Substitutions in a nanobody against a DUF493 domain-containing protein

The target is a DUF493 domain-containing protein from Campylobacterota, possibly a single domain of it: METINEKLEKEELSYPRQWGFKIIGRDKEKLAAAVKEVLGHKEHLSSPGNASRTGKFHSHNASCHVESKEERDKLFKAFQDHEDVDMVI

The starting nanobody, numbered sequentially along its chain, is: QVQLQESGGGLVMTGGSLRLSCAVSGRSLDDSIVAWFRQAPGKEREFVSGMIGSLGTKYSADSVKDRFTISRDKTKNTVYLQMNSLKPEDTAVYYCAAIYFSLDSSGNLNLEDDYWGQGTQVTVSS

Structure prediction before any mutation:
């Protein structure tokens, strides 16, 4: 799976590395909880993003160290499959 | 001013197909996420499928990912949801939303304006 950040970079990526995820959903508090559920087993950064103009969408930033593309893709899918996460970038 | 107009809903038998359209006027979809949501009676509105305009990245809820396909006609500034193998549980009002965003110099995505259509009813009978 190619993420938006991979498409924007266009070049090669090397691992291990830090990787950032941005998750988008409709409930600010549940997005924060989703980061804890997906990344709670590892050291990570978690911070609120912003709300859309009408306040109906929220974003949340998360980042962590990943050892491989396979680990990154597994985490990406875990976010995407989370019931409170509409989209992950 | 940006407006979203859904169309293509209706009554269909179980196993049938429908194609929903979301025509966007007033702004290009290139810097947006366009997503379909649905709301069945007595339930909360749920995400169905979405795509990022200029990049073409697509997302779908697990419950529909093998049956629904999102696509785009750039020349018409329109996003489609092809719904196949419809089931009674797909019965809902379907809404499209466009969420505009920007990327800052660090690559952080910031949500900006969001717009919703008025919805189109899909009814799947047994």

All structures here are predicted, and every binding outcome is computed from their interfaces rather than measured.

The first round tests I99F, and predicted binding gets much worse. The binder's Ile99, in CDR3, rests against the target's Phe57, whereas the Phe99 variant has no reliable docking position. Both side chains are hydrophobic, so the larger, rigid ring may simply not fit. The starting design remains the running best.

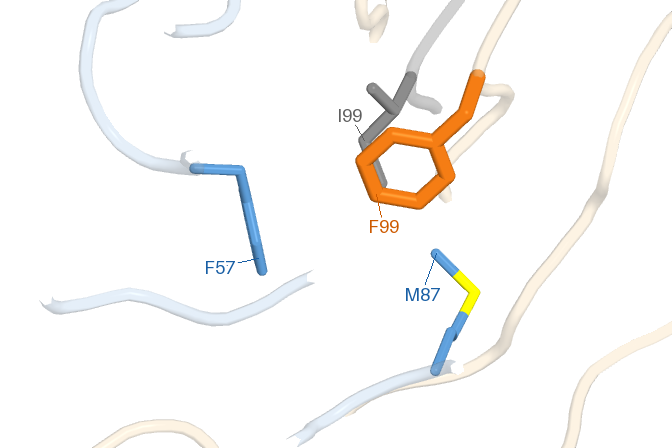
I99F beside the target's Phe57 and Met87, with the old side chain in gray, the new one in orange and target residues in blue. Each close-up shows one of several predicted models, with close polar atoms joined by dashes; the description keeps to bonds found in a majority of the models.

Round 2, G53I with N110Q, yields a binder predicted to grip the target more firmly than the running best. Position 53, in CDR2, makes no lasting target contact as glycine or isoleucine, and position 110, in CDR3, only grazes the target's Asn50 as either amide. The contacts do not explain the gain. Both substitutions are carried forward.

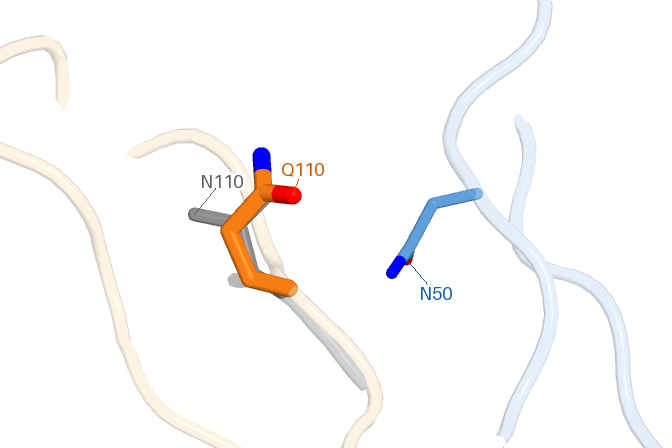
N110Q with the target's Asn50.

In round 3, L55E and D114S together boost predicted binding. In CDR2, Leu55 lay against the target's Ile4 and made a backbone hydrogen bond to its Lys7, while Glu55 forms a salt bridge with that lysine. In CDR3, Asp114 hydrogen-bonded to the target's Ser52 and Thr54, while the smaller Ser114 pairs its backbone with those of the target's Thr54 and Gly55.

The binder's Met51, Thr57 and Lys58 also gain contacts with the target's Met1, Ile4 and Glu2, respectively. Its Thr57 gives up a hydrogen bond to the target's Lys7, and its Lys65 no longer sits near the like-charged target Lys77. Charge pairing and closer backbone contact could both contribute, and the two substitutions join the running best.

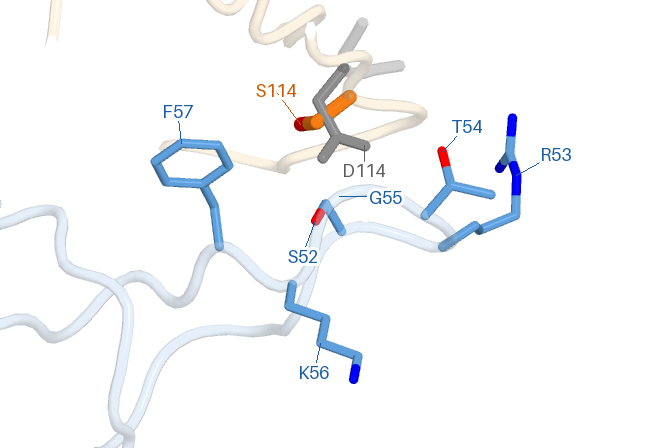
D114S with target residues Ser52 through Phe57.

Predicted affinity for T57S, in round 4, is severely compromised. The binder's Thr57, in CDR2, packs against the target's Ile4, but serine lacks the methyl group and holds no stable contact. The binder's Met51 and Lys58 also lose contacts with the target's first three residues, suggesting that this small hydrophobic contact helps position the whole N-terminal segment. Thr57 is retained.

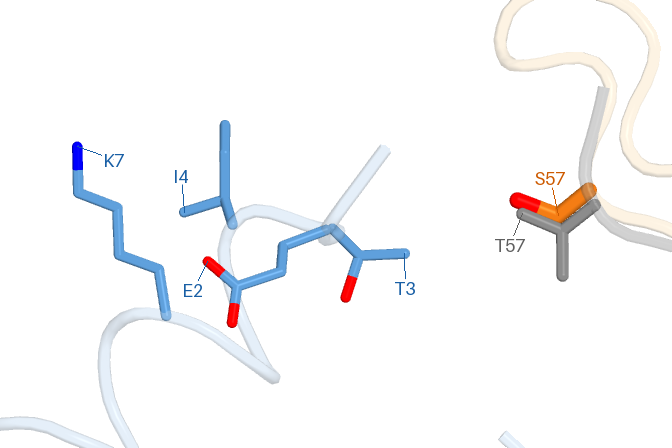
T57S with the target's Glu2, Thr3, Ile4 and Lys7.

Under K58R, in round 5, the modelled interface becomes stronger. Both lysine and arginine at this CDR2 position form backbone-to-backbone hydrogen bonds with the target's Glu2 and Ile4 and lie against its Thr3. Arginine keeps the positive charge and drops a contact with the target's Met1, so no new interaction accounts for the gain. Arg58 enters the running best.

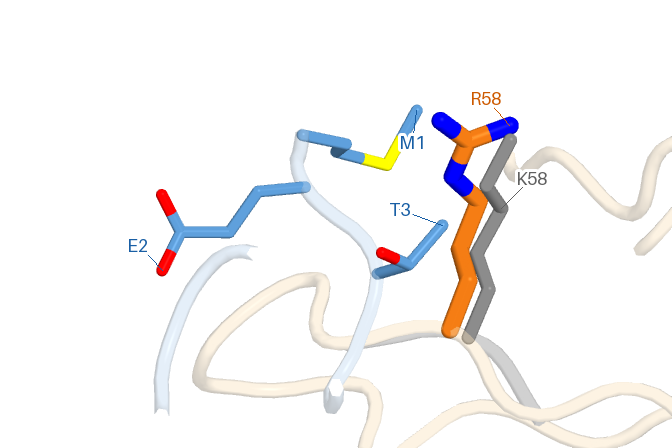
K58R with the target's Met1, Glu2 and Thr3.

Round 6 introduces G56L and Y59V, and relative to the running best, predicted binding deteriorates sharply. Binder position 56 only brushes the target's Met1 and Glu2, before and after. The binder's Tyr59 spans the target's Ile4 and Met87, whereas Val59 touches Gln80 and Met87, and the framework's Arg72 loses the target's Met1. Valine may be too short to bridge to the N-terminal segment, or CDR2 may need the flexibility of glycine. Neither substitution is kept.

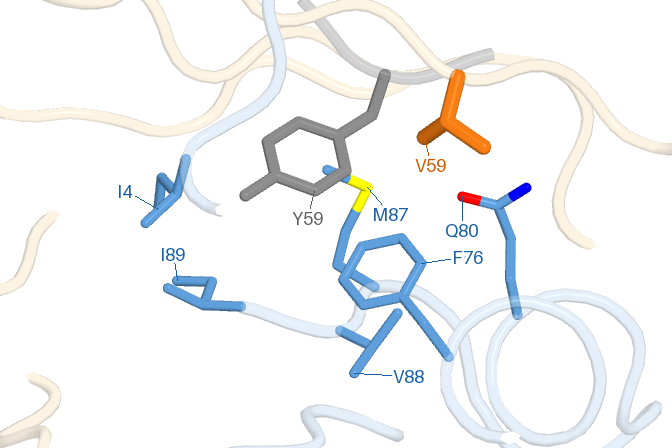
Y59V with the target's Ile4, Phe76, Gln80, Met87, Val88 and Ile89.

When it comes to S114H, in round 7, predicted binding gets far worse. The binder's Ser114 lies against the target's Phe57 and bonds through its backbone to Thr54 and Gly55. With histidine, no dependable complex emerges, possibly because the ring crowds this close approach of two backbones. Serine stays.

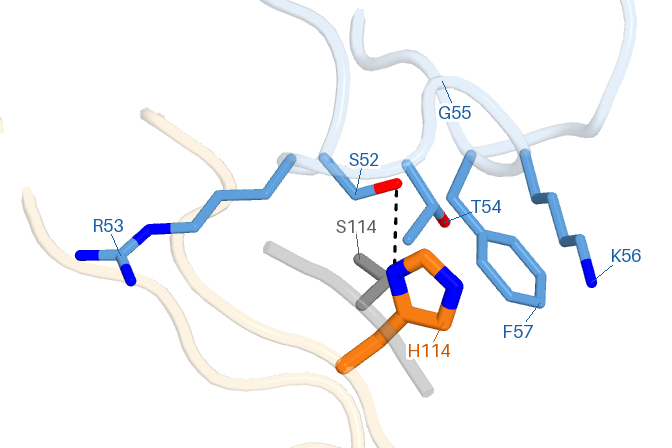
S114H with target residues Ser52 through Phe57.

I33R, in round 8, yields a binder expected to hold the target much less firmly than the running best, and it is discarded. Ile33, in CDR1, packs against the target's Met87, while the arginine variant cannot be placed with confidence. A long, charged side chain is probably a poor match for this nonpolar strand surface.

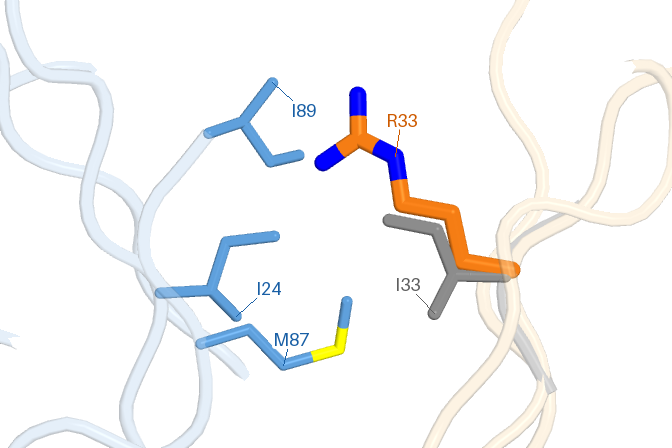
I33R overlaid on the earlier design's pose, with the target's Ile24, Met87 and Ile89.

The effect of L111Y in round 9 is to reduce predicted binding greatly. Leu111, in CDR3, nestles among the target's Ser52, Phe57, His58 and Ser59 and makes a backbone hydrogen bond to its Asn50. The tyrosine variant has no well-defined binding mode, which suggests that the site fits leucine too closely to admit a phenol ring. Leu111 is retained.

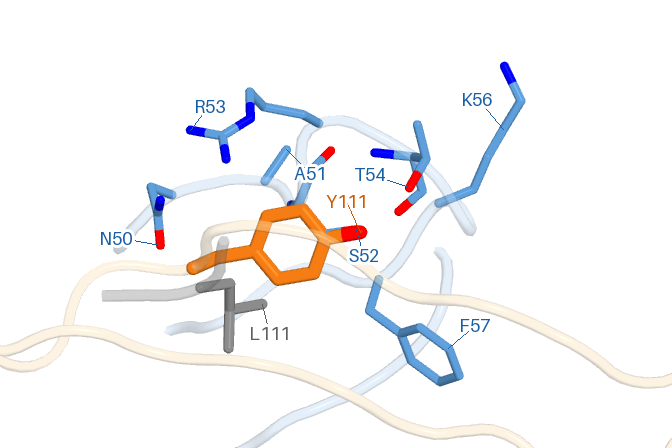
L111Y overlaid on the earlier design's pose, with target residues including Asn50, Ser52 and Phe57.

For I52T, in round 10, predicted affinity is heavily compromised. Ile52, in CDR2, packs against the target's Ile89, which the shorter, more polar threonine hardly reaches. The binder's Tyr59 gains a hydrogen bond to the backbone of the target's Val88, but its Met51, Glu55 and Thr57 lose the target's Met1, Lys7 and Ile4. The isoleucine pair appears to brace CDR2 for those contacts, and the running best is unchanged.

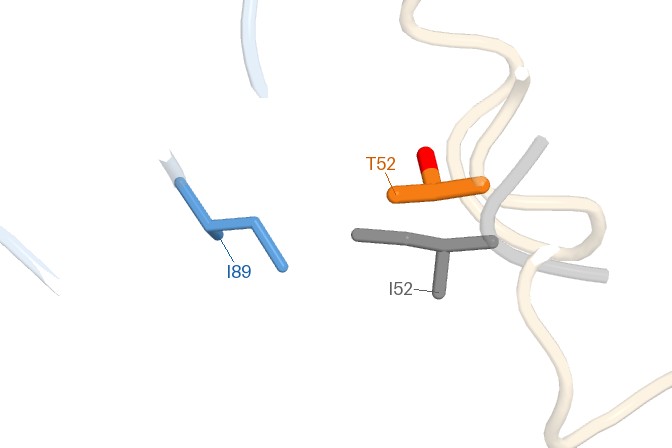
I52T with the target's Ile89.

Under G107Q and N108Q, in round 11, the modelled interface becomes much weaker. Both CDR3 positions originally skim the target's Lys22, and afterwards only Gln108 does. Some contacts appear elsewhere, including one between the binder's Leu109 and that lysine, but the same three CDR2 contacts vanish as in round 10. The slight local changes do not explain this, although glycine and asparagine often support turns and the loop may change shape. The pair is dropped.

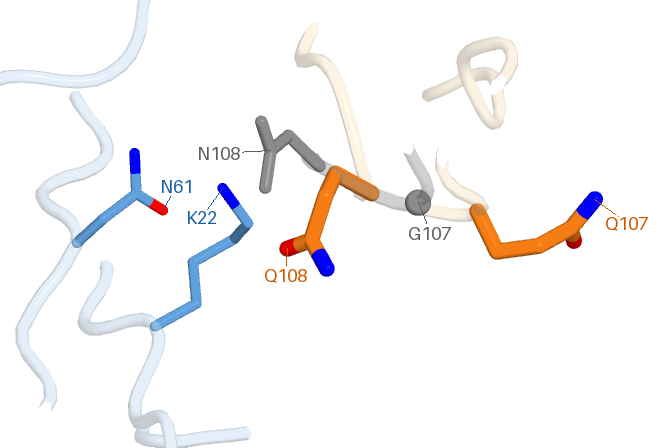
G107Q and N108Q with the target's Lys22 and Asn61.

Round 12 combines G56D and D113N, and computed binding deteriorates steeply against the running best. The binder's Gly56 makes only marginal contact with the target's Met1 and Glu2, while Asp113, in CDR3, forms a salt bridge with the target's Arg53. The variant does not dock convincingly. Asparagine removes the charge needed for that bridge, and Asp56 may be repelled by Glu2, but the effects cannot be separated. Neither is adopted.

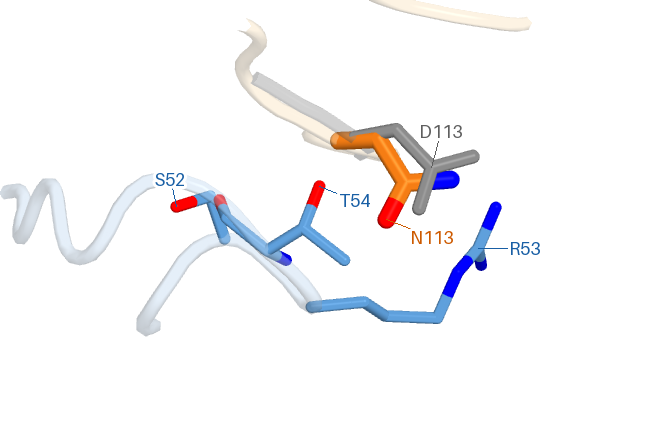
D113N overlaid on the earlier design's pose, with the target's Ser52, Arg53 and Thr54.

With I33P and R58D in round 13, predicted binding gets far worse. The binder's Pro33 still touches the target's Met87, as isoleucine did, but Asp58 loses the hold that arginine had on the target's Glu2, Thr3 and Ile4. The binder shifts, its framework Phe37 leaves the target's Arg26 and Phe57, and its Arg45 trades a backbone hydrogen bond to Arg26 for a close approach of like charges. Backbone strain from proline or the charge reversal near Glu2 could be responsible. Both are set aside.

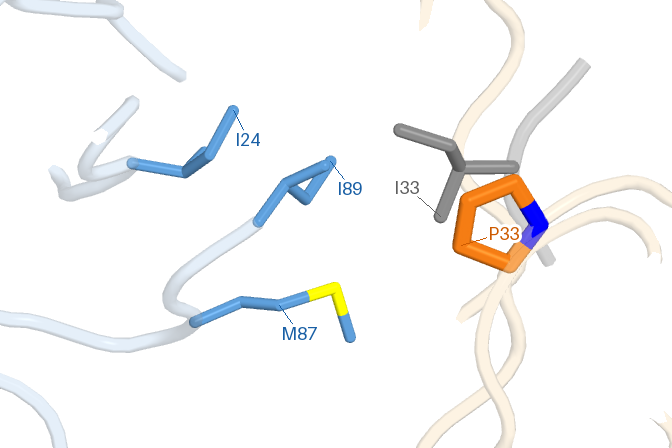
I33P with the target's Ile24, Met87 and Ile89.

Round 14, M51F with R58K, yields a binder with a much looser predicted grip than the running best. The binder's Met51 and Arg72 had both rested on the target's Met1, and both contacts disappear, as does the backbone pairing at binder position 58. Restoring lysine undoes the gain of round 5, but lysine supported that pairing before, so the rigid Phe51 may add to the disruption. Met51 and Arg58 stay.

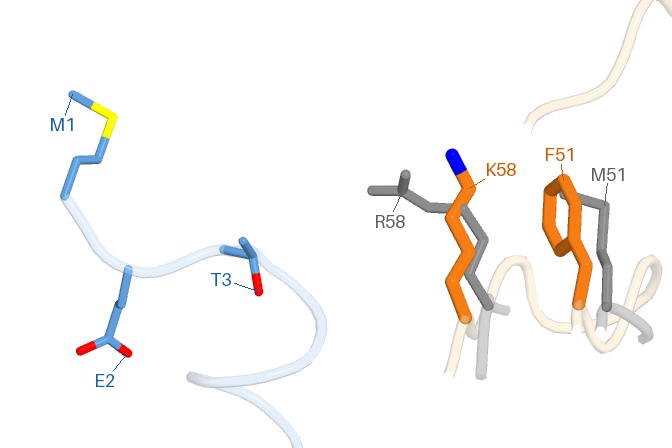
M51F and R58K with the target's Met1, Glu2 and Thr3.

In round 15, S114E and Y115L markedly reduce predicted binding. The binder's Glu114 hydrogen-bonds to the target's Ser52 and Thr54 but lacks serine's backbone pairing with Thr54 and Gly55. Leu115 loses the faint contact that tyrosine made with the target's Thr54. The binder's Trp116 also loses the target's Arg26 and Gly55, and its Ala97 loses Phe57. The longer side chain at 114 may hold the target loop away, though Leu115 could share the blame. Neither is carried forward.

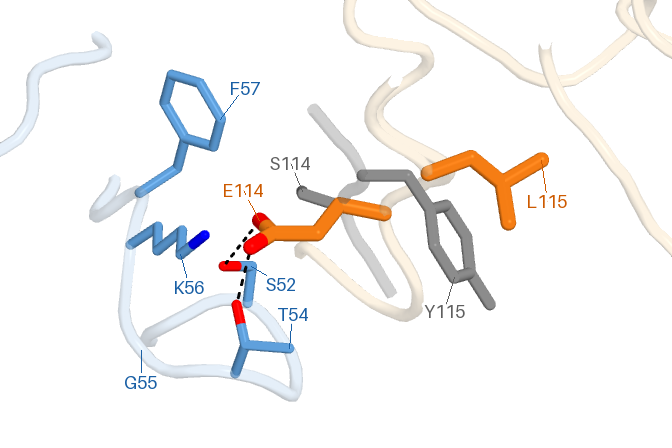
S114E and Y115L with the target's Ser52, Thr54, Gly55, Lys56 and Phe57.

Predicted affinity for L111G with S114P, in round 16, is badly compromised, and the pair is rejected. No trustworthy arrangement of the complex is found. Glycine removes the binder side chain that sat among the target's Ser52, Phe57, His58 and Ser59, and proline removes the backbone NH at a position that pairs with the target's Thr54 and Gly55. Either might suffice.

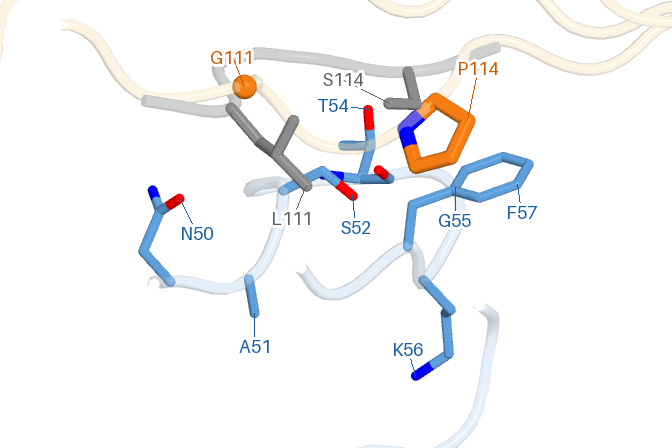
L111G and S114P overlaid on the earlier design's pose, with target residues including Asn50, Ser52, Thr54, Gly55 and Phe57.

Under D113Y, in round 17, the interface is predicted to become far weaker. The binder's Asp113 both packs against and forms a salt bridge with the target's Arg53, whereas the tyrosine variant has no settled position on the target. As in round 12, the negative charge is gone, which points to the salt bridge, although bulk may also matter here. Asp113 is retained.

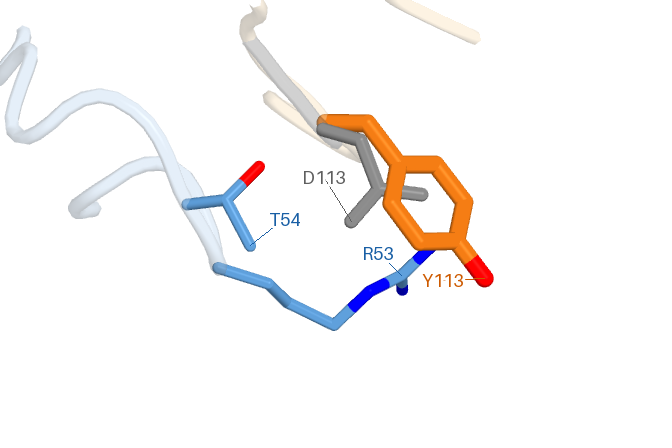
D113Y overlaid on the earlier design's pose, with the target's Arg53 and Thr54.

Round 18 tests L111P, and predicted binding falls far below that of the running best, which stands. The variant cannot be docked reliably. Proline restricts the backbone that hydrogen-bonds to the target's Asn50 and lacks leucine's reach toward Phe57 and its neighbors. With the tyrosine result, this suggests that the site selects for shape as well as hydrophobicity.

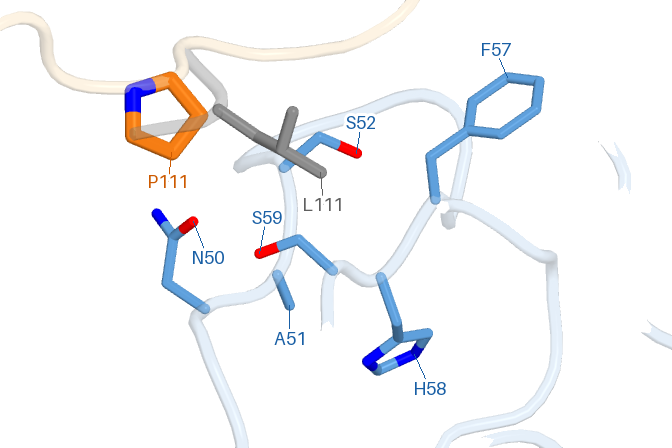
L111P overlaid on the earlier design's pose, with the target's Asn50, Ala51, Ser52, Phe57, His58 and Ser59.

The best design overall is the one from round 5, which carries G53I, L55E, K58R, N110Q and D114S. It has a confidently modelled interface and is predicted to bind far better than the starting design. Its sequence is: QVQLQESGGGLVMTGGSLRLSCAVSGRSLDDSIVAWFRQAPGKEREFVSGMIISEGTRYSADSVKDRFTISRDKTKNTVYLQMNSLKPEDTAVYYCAAIYFSLDSSGNLQLEDSYWGQGTQVTVSS

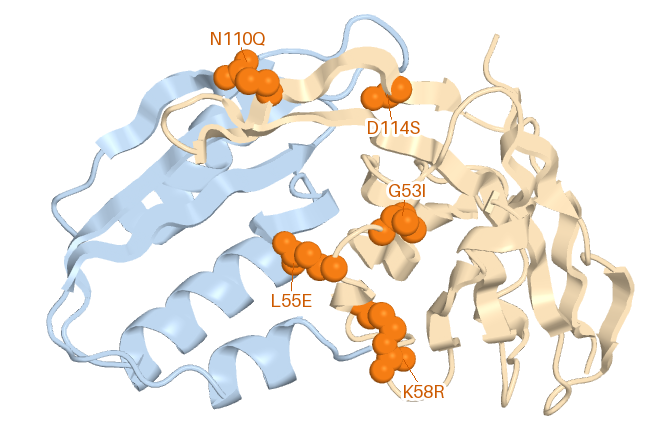
The final complex, with the target in pale blue, the binder in pale orange and side chains that differ from the start as orange spheres.

The predictions favor a binder that holds the target's loop from Asn50 to Phe57 with closely fitted CDR3 side chains. That means isoleucine at 99 and leucine at 111 against the target's Phe57, aspartate at 113 opposite its Arg53, and a small residue at 114 that lets the backbones pair. The binder's Phe37, Phe47 and Trp116 supply aromatic packing around the target's Arg26, Phe57 and Met87, while Ile33 and Ile52 provide nonpolar partners for the target's Met87 and Ile89.

At the target's N-terminus, the predictions favor the binder's Met51 against Met1, Thr57 and Tyr59 against Ile4, Arg58 pairing its backbone with Glu2 and Ile4, and Glu55 opposite Lys7. Support for Met51, Glu55 and Tyr59 comes only from paired substitutions, as does the unexplained benefit of Ile53 with Gln110. The changes to avoid are rings at binder positions 99, 111, 113 and 114, a positive charge at 33, and shorter side chains at 52 and 57, where even a conservative trim carries a large predicted cost.